The target was a bacterial protein of the SprT-like family, possibly a single domain of it, and the binder was a helical minibinder of 91 residues.

Target sequence: MTKWERVIGVEVAGMYVRRMKTRWGSCNSNAKTIRLNTDLAKKPPECLEYIMVHEMVHILEPTHNERFQNWMHQFMPDWPHRRQLLNRLPVRHEDWEY

Starting binder: QSPLERFIKMEKRILKRIDRVLKRAEKELKKALKSGASKKKIAKAKRNVRVLKQFKRMAKRFFKSFKKQLANGEEEDEDEEEALRRARLSS

Folding the sequences together gives this model.
């Protein structure tokens, strides 16, 4: 654990590039681990940016509550459009919800 | 363009977004101080700036770790894991 992780009250164990069987990405807020579907590296940059920001904001807000949406709006005002783009791509088993 | 190069471009864009939000939070703190806002409002504005500065630092660490994993090919691998699972079921 770095001093940076202690200062913000959020512990980040690391970030993994991996193919997720059922999700575009995931976050374990207790372990602060973020995993990304490797197929995303081949997708439109707008979708990858959305997923990265979405997973990083989960470090601040573990659930999809009003505070989570407020952070998303501040970081990426067009996030609903990017989520729509992502949902229209061939995705194995999971849509992004909000 | 390689996956790493694409990721570096994305990193720059995300850090710019974080900087934009941080700059806005700093302006709101300055405004609250100038207007003589309540101590609670000023404390909240200060906290927002502090959280965003730390979030930026965490984001940089995040991207460094992710770039290292991409460069090293350490994503070995959900596809292989599924194949192994099927092989185990057939035994």
């Amino acid at each position: 654990m770095t001093k940076w992780e202690r200062v913000i009250g959020v512990e980040v164990a690391g970030m993994y590039v991996r193919r997720m069987k059922t999700r575009w990405g995931s976050c374990n807020s207790n372990a602060k681990t973020i995993r990304l579907n490797t197929d995303l590296a081949k997708k439109p940059p707008e979708c990858l940016e959305y997923i990265m920001v979405h997973e990083m904001v989960h470090i601040l807000e573990p659930t999809h509550n009003e505070r989570f949406q407020n952070w998303m709006h501040q970081f990426m005002p067009d996030w609903p459009h990017r989520r729509q783009l992502l949902n229209r791509l061939p995705v194995r088993h999971e849509d992004w919800e909000y | 363009q390689s996956p790493l190069e694409r990721f570096i471009k994305m990193e720059k864009r995300i850090l710019k977004r974080i900087d934009r939000v941080l700059k806005r939070a700093e302006k709101e703190l300055k405004k609250a101080l100038k207007s003589g806002a309540s101590k609670k409002k000023i404390a909240k504005a200060k906290r927002n700036v502090r959280v965003l500065k730390q979030f930026k630092r965490m984001a940089k660490r995040f991207f460094k770790s992710f770039k290292k994993q991409l460069a090293n090919g350490e994503e070995e691998d959900e596809d292989e894991e599924e194949a192994l699972r099927r092989a185990r079921l057939s035994s």

The site on the target was a largely hydrophobic surface running from a strand (Met15 to Val17), across a helical face bearing Leu48, Glu49, Met52 and Met56, to Trp71 and Phe75. The binder lay against it with its first two helices. All structures and binding outcomes described here were computed, not measured.

## Design 1: D79T

Asp79, in a binder loop, had no persistent contact with the target. Replacing it left predicted affinity essentially unchanged. Threonine found no partner either, as might be expected away from the interface, and the starting design remained the current lead.

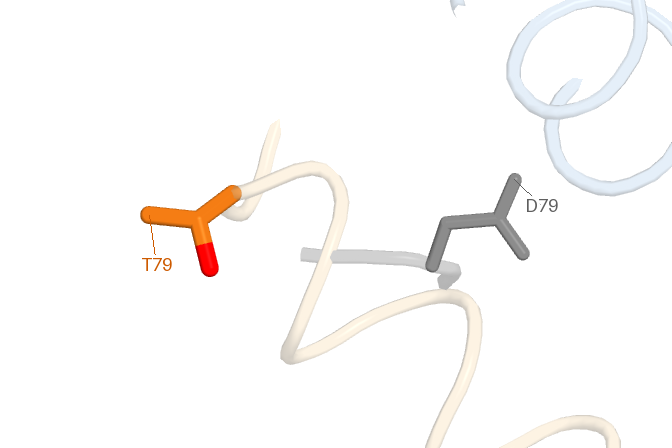
D79T, with the old binder overlaid on the new pose, the old side chain gray and the new one orange; no target residue, blue in these close-ups, is near enough to be drawn. Dashes in these pictures mark polar contacts in a single prediction; only those that persist from model to model count as bonds in the text.

## Design 2: L52I

Leu52, on the binder's second helix, rested against the target's Trp71 and Phe75. The isoleucine version scored level with the current lead and was not kept. It held Trp71 but lost Phe75 as the pose shifted, suggesting some latitude in the shape of a hydrophobic side chain here.

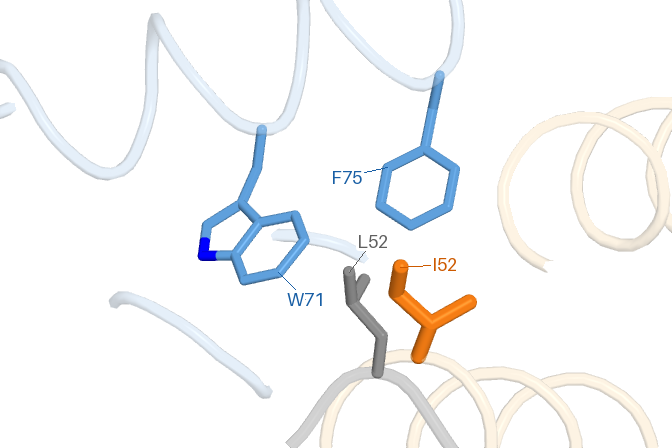
L52I beside the target's Trp71 and Phe75.

## Design 3: Q69M

The binder's Gln69, also on the second helix, hydrogen-bonded to the backbone of the target's Met15 and Val17 and lay against Tyr16. Predicted affinity fell sharply with methionine, and the replacement was dropped. The binder could no longer be placed reliably. Methionine has similar reach but no amide, so the likely cause was the loss of hydrogen bonding to the target's strand.

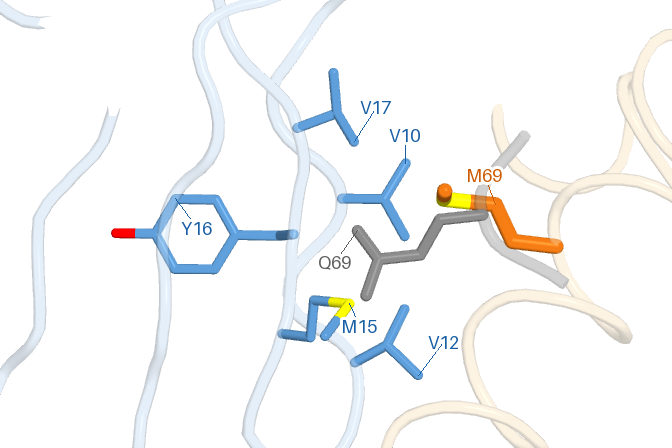
Q69M with the target's Val10, Val12, Met15, Tyr16 and Val17.

## Design 4: F7I

Phe7, on the binder's first helix, leaned on the target's Met52. Isoleucine was predicted to weaken binding and was rejected. It made no lasting contact, and in the shifted pose the binder's Ile14 left the target's Met52 and Val53, while its Arg6 lost a hydrogen bond to the Ala41 backbone. The shorter side chain probably could not seat this end of the helix.

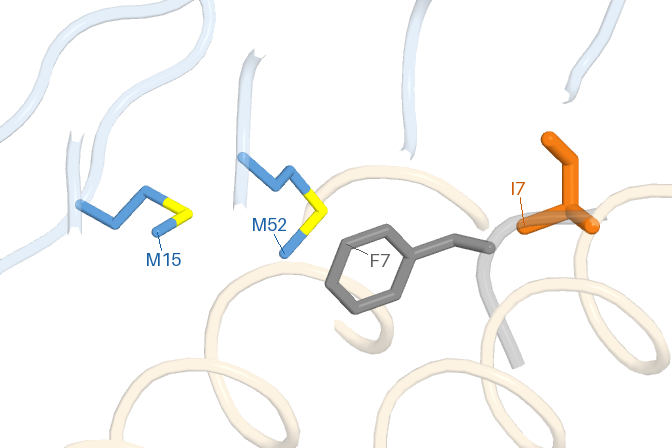
F7I near the target's Met15 and Met52.

## Design 5: R57K

Arg57, on the binder's second helix, touched the target's Trp4. Lysine made no real difference to predicted affinity, so the current lead stood. The Trp4 contact vanished and the pose shifted, with the binder's Arg17 gaining a salt bridge to the target's Glu49. Either the lost contact mattered little or the new one offset it.

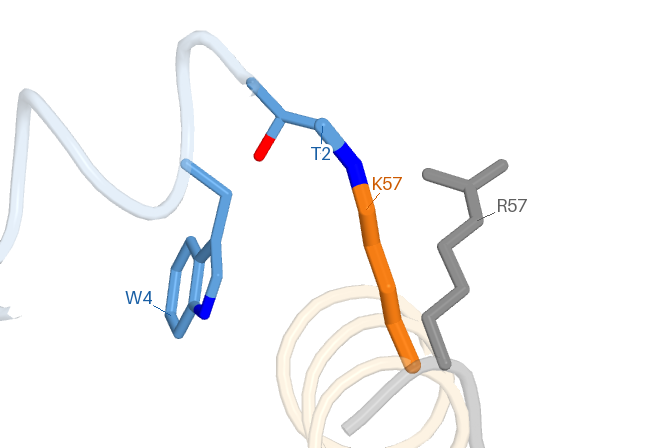
R57K near the target's Thr2 and Trp4.

## Design 6: R17E

Arg17, on the binder's first helix, hydrogen-bonded to the backbone of the target's Phe75 and touched Met76, though it also sat near the like-charged Arg82. Reversing its charge was expected to hurt binding badly and was not pursued. No dependable pose emerged. Glutamate cannot donate that hydrogen bond and may have been repelled by the target's Glu49, which would outweigh any attraction to Arg82.

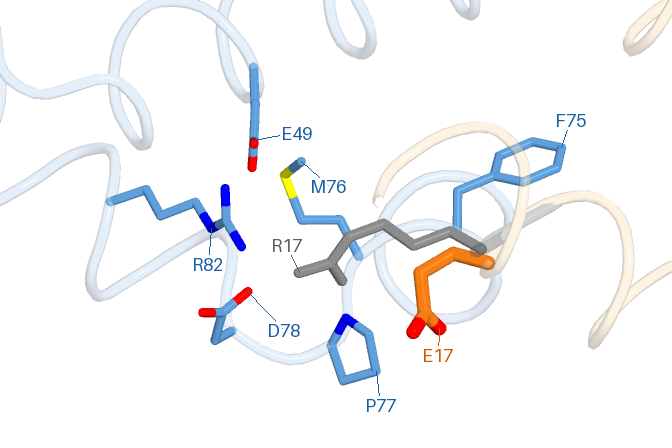
R17E with the target's Glu49, Phe75, Met76, Pro77, Asp78 and Arg82.

## Design 7: V51T

Val51, on the binder's second helix, sat against the target's Trp71. Predicted affinity rose with threonine, and this design became the current lead. Thr51 kept the same partner, while a shift in pose brought the binder's Phe62 onto the target's Met52 and took its Gln54 off Trp4. Threonine is a polar near-twin of valine, but no new hydrogen bond appeared, and the contacts did not clearly explain the gain.

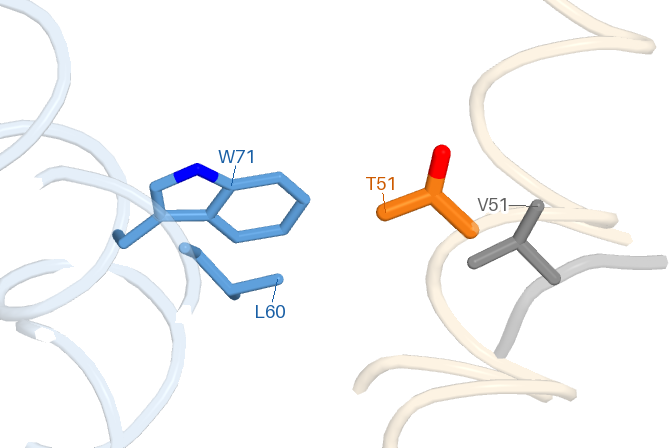
V51T beside the target's Leu60 and Trp71, with the old binder overlaid on the new pose.

## Design 8: I14W+S65D+F66L

On the binder's first helix, Ile14 contacted the target's Glu49, Met52 and Val53. On the second, Ser65 had no regular partner and Phe66 only grazed the target's Tyr16. Together the replacements scored far above the current lead, and all were carried forward.

Trp14 spread across the target's Met52, Val53, Met56 and Phe75, Asp65 brushed Ala13 to Met15, and Leu66 settled on Met15. The pose shifted, bringing the binder's Pro3, Leu4 and Arg6 against the target's Thr38, Val17 and Leu48, respectively. Better seating of the first helix may have contributed, but this design alone could not show which replacement was responsible.

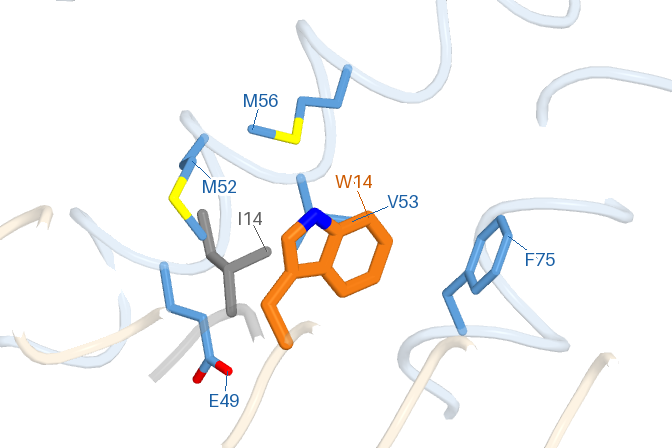
I14W among the target's Glu49, Met52, Val53, Met56 and Phe75.

## Design 9: E76W

Glu76, in the loop after the binder's second helix, made only glancing contact with the target's Val17 and Thr38. Tryptophan was predicted to weaken binding greatly and was discarded. It reached the target's Ala41, but the pose moved: the binder's Leu4 and Phe7 came off the target's Val17, and Phe7 also lost Leu36. The bulky ring seems to have competed with the first helix for the same patch.

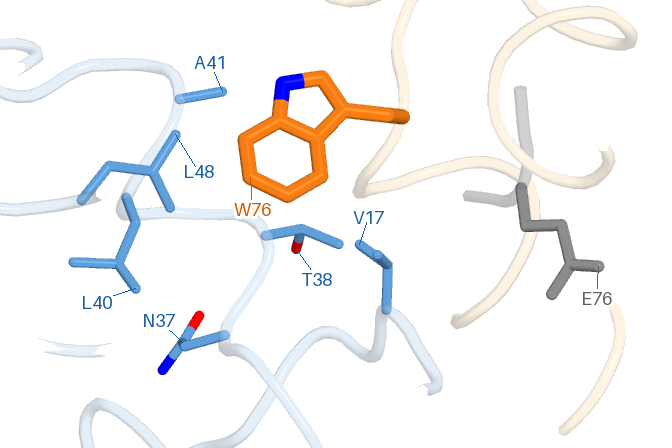
E76W with the target's Val17, Asn37, Thr38, Leu40, Ala41 and Leu48, the old binder overlaid on the new pose.

## Design 10: D77M+E78D+E80D

The binder's Asp77, in the same loop, and Glu80, in the third helix, had no settled contacts, while Glu78 skimmed the target's Arg18. Predicted affinity held steady, and the set was not adopted. Yet Met77 lay against the target's Arg18 and formed a backbone hydrogen bond with Arg19, and Asp78 made a salt bridge to Arg19; Asp80 stayed free. Such exposed contacts may barely repay the cost of ordering a loop.

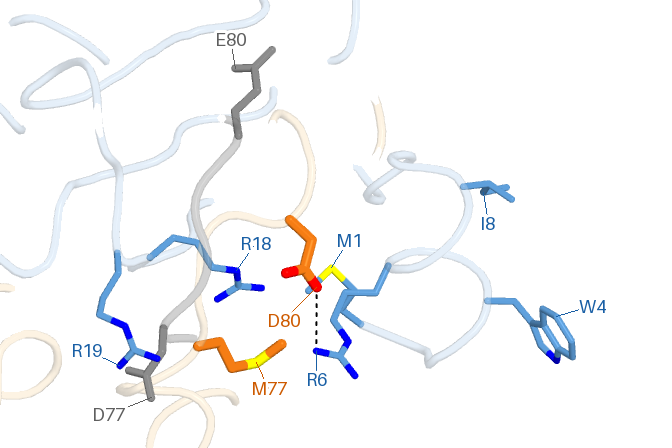
D77M and E80D with the target's Met1, Trp4, Arg6, Ile8, Arg18 and Arg19.

## Design 11: E78P

The binder's Glu78, with its faint contact to the target's Arg18, was next replaced alone. Proline was expected neither to help nor to hurt, and the current lead was retained. It merely brushed the target's Arg18 and Arg19, suggesting that a negative charge here contributed little.

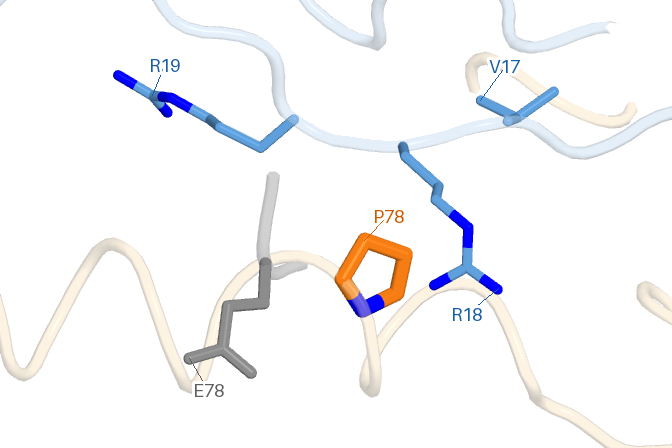
E78P near the target's Val17, Arg18 and Arg19.

## Design 12: L52H

The binder's Leu52 still lay against the target's Trp71 and Phe75. With histidine the design scored far below the current lead and was set aside. Its pose was too uncertain to interpret. Since isoleucine had been tolerated, the likeliest problem was a polar ring in a spot suited to an aliphatic side chain.

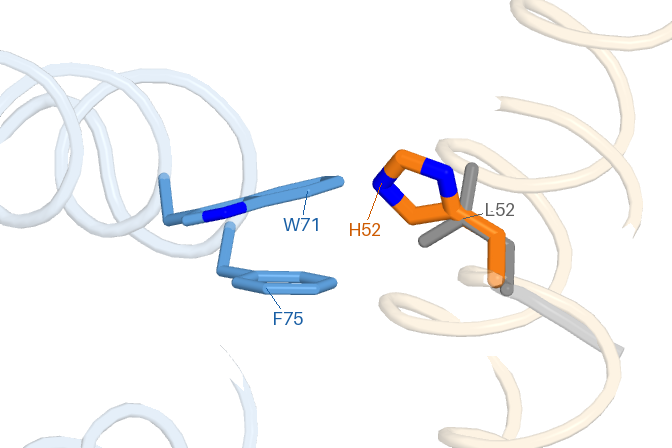
L52H beside the target's Trp71 and Phe75, with the variant overlaid on the earlier design's pose.

## Design 13: F55Y

Phe55, on the binder's second helix, nestled among the target's Met56, Leu60 and Phe75. Adding a hydroxyl left predicted affinity about where it was, and phenylalanine stayed. Tyrosine kept those partners, touched Ile59 and hydrogen-bonded to the backbone of Met56 and Val57. However, the binder's Pro3, Leu4 and Arg6 lost contacts gained in design 8, so gains and losses may have cancelled.

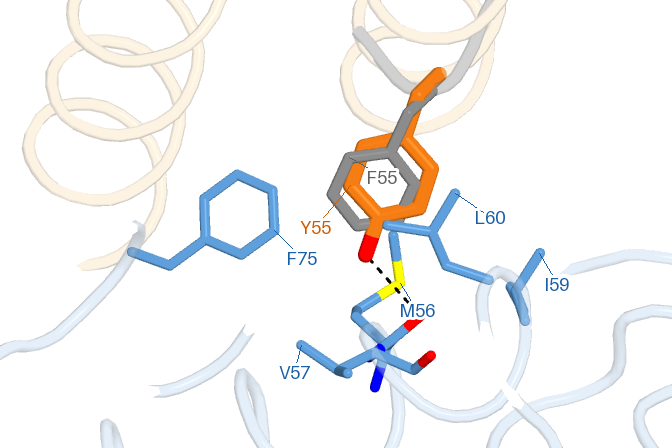
F55Y among the target's Met56, Val57, Ile59, Leu60 and Phe75.

## Design 14: W14I

The binder's Trp14 covered the target's Met52, Val53, Met56 and Phe75. Restoring the original isoleucine was predicted to strengthen binding, giving a new current lead. Ile14 gave up Phe75 but regained Glu49; the binder's Phe7 added the target's Ala41, and its Arg17 added Glu49 and Met76. The smaller residue probably let the helix fit more closely. The gain in design 8 therefore seems to have come from S65D, F66L or both, which were never tested separately.

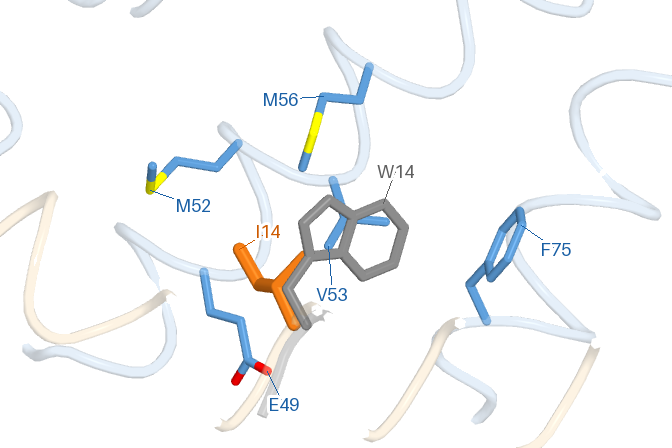
W14I among the target's Glu49, Met52, Val53, Met56 and Phe75.

## Design 15: F7Q+R13N+E76Y

By now the binder's Phe7 was surrounded by the target's Val17, Leu36, Leu40, Ala41, Leu48 and Met52. Its Arg13 touched the target's Glu49 near Arg82, and its Glu76 formed a salt bridge with Arg18. Predicted affinity fell, and none of the replacements was kept.

The binder adopted a different pose, with Gln7 against the target's Arg19, Asn13 unengaged and Tyr76 hydrogen-bonded to Arg18. Losing the buried phenyl ring was a plausible cause, in line with design 4, but the effects could not be separated.

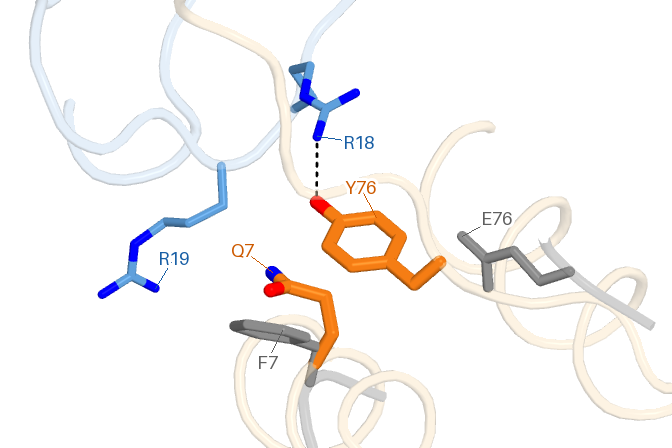
F7Q and E76Y near the target's Arg18 and Arg19, with the old binder overlaid on the new pose.

## Design 16: Q69S

In the current lead, the binder's Gln69 hydrogen-bonded to the backbone of the target's Met15 and touched Tyr16. Serine was expected to hurt binding severely and was rejected. It kept Tyr16 but not the hydrogen bond. The pose shifted, and although the binder's Leu66 gained a backbone hydrogen bond to the target's Met15, its Leu4 lost Val17 and its Phe7 lost Leu40. Taken with methionine, this suggested that both glutamine's length and its amide mattered.

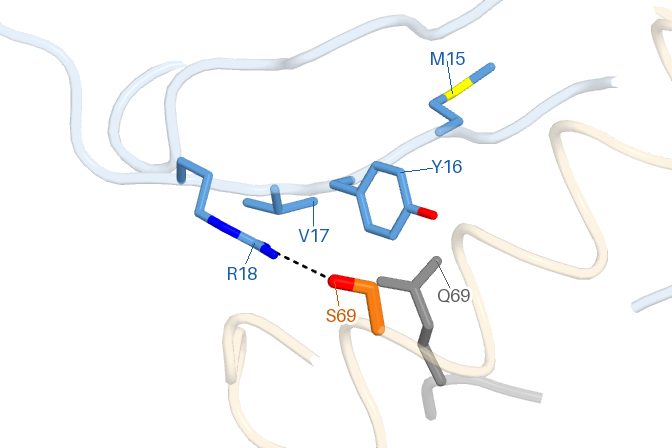
Q69S beside the target's Met15, Tyr16, Val17 and Arg18.

## Design 17: R24K

Arg24, on the binder's first helix, only just reached the target's Gln74. The lysine version scored on a par with the current lead and did not displace it. Lysine made no consistent contact, so this position appeared peripheral.

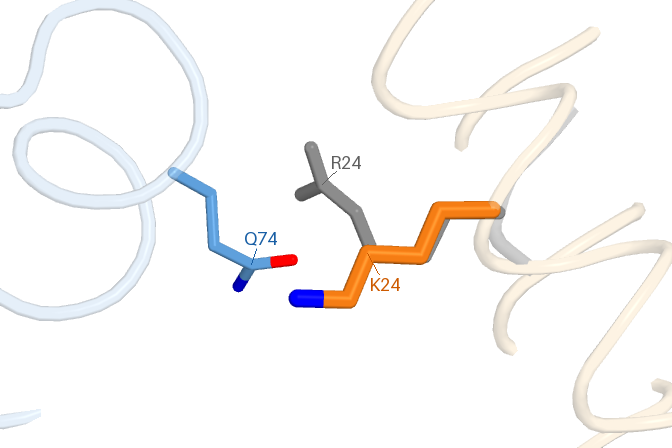
R24K near the target's Gln74.

## The final design

The best overall was design 14, which carried V51T+S65D+F66L relative to the start. It scored far above the starting design, and its interface was predicted with confidence.

Final binder: QSPLERFIKMEKRILKRIDRVLKRAEKELKKALKSGASKKKIAKAKRNVRTLKQFKRMAKRFFKDLKKQLANGEEEDEDEEEALRRARLSS

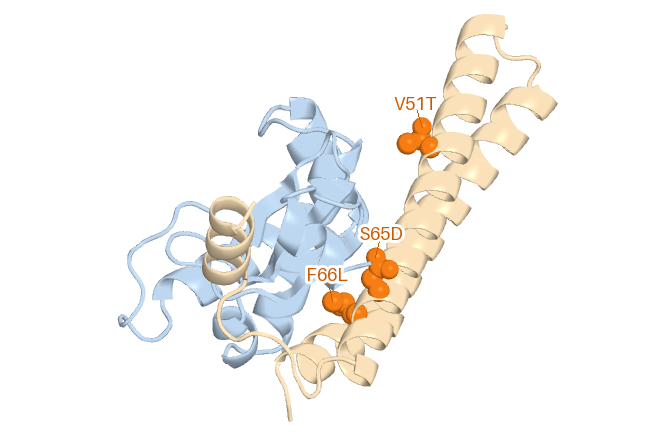
The final complex, with the target pale blue, the binder pale orange and the side chains that differ from the start as orange spheres.

## What this target wants

The predictions favored a continuous hydrophobic face on the binder's first two helices. Phe7 filled the patch around the target's Leu36, Leu48 and Met52, and Ile14 suited the surface at Met52 and Val53 better than tryptophan. Position 52 took leucine or isoleucine against the target's Trp71, and position 55 took phenylalanine or tyrosine against Met56 and Leu60. The binder's Met10 and Phe62 also lay in this face but were never varied. Threonine was preferred to valine at position 51, and Asp65 with Leu66 was favored as a pair beside the target's strand.

Polar side chains that reached the target's backbone appeared to hold this face in place: the binder's Gln69 at Met15, and its Arg17 at Phe75, with a salt bridge to Glu49 as well. The predictions argued against shortening Gln69 or removing its amide, an acid at binder position 17, isoleucine in place of Phe7, histidine at 52 and tryptophan at 76. The replacements tried at binder positions 24, 57 and 77 to 80 left predicted affinity much the same, even when they added contacts.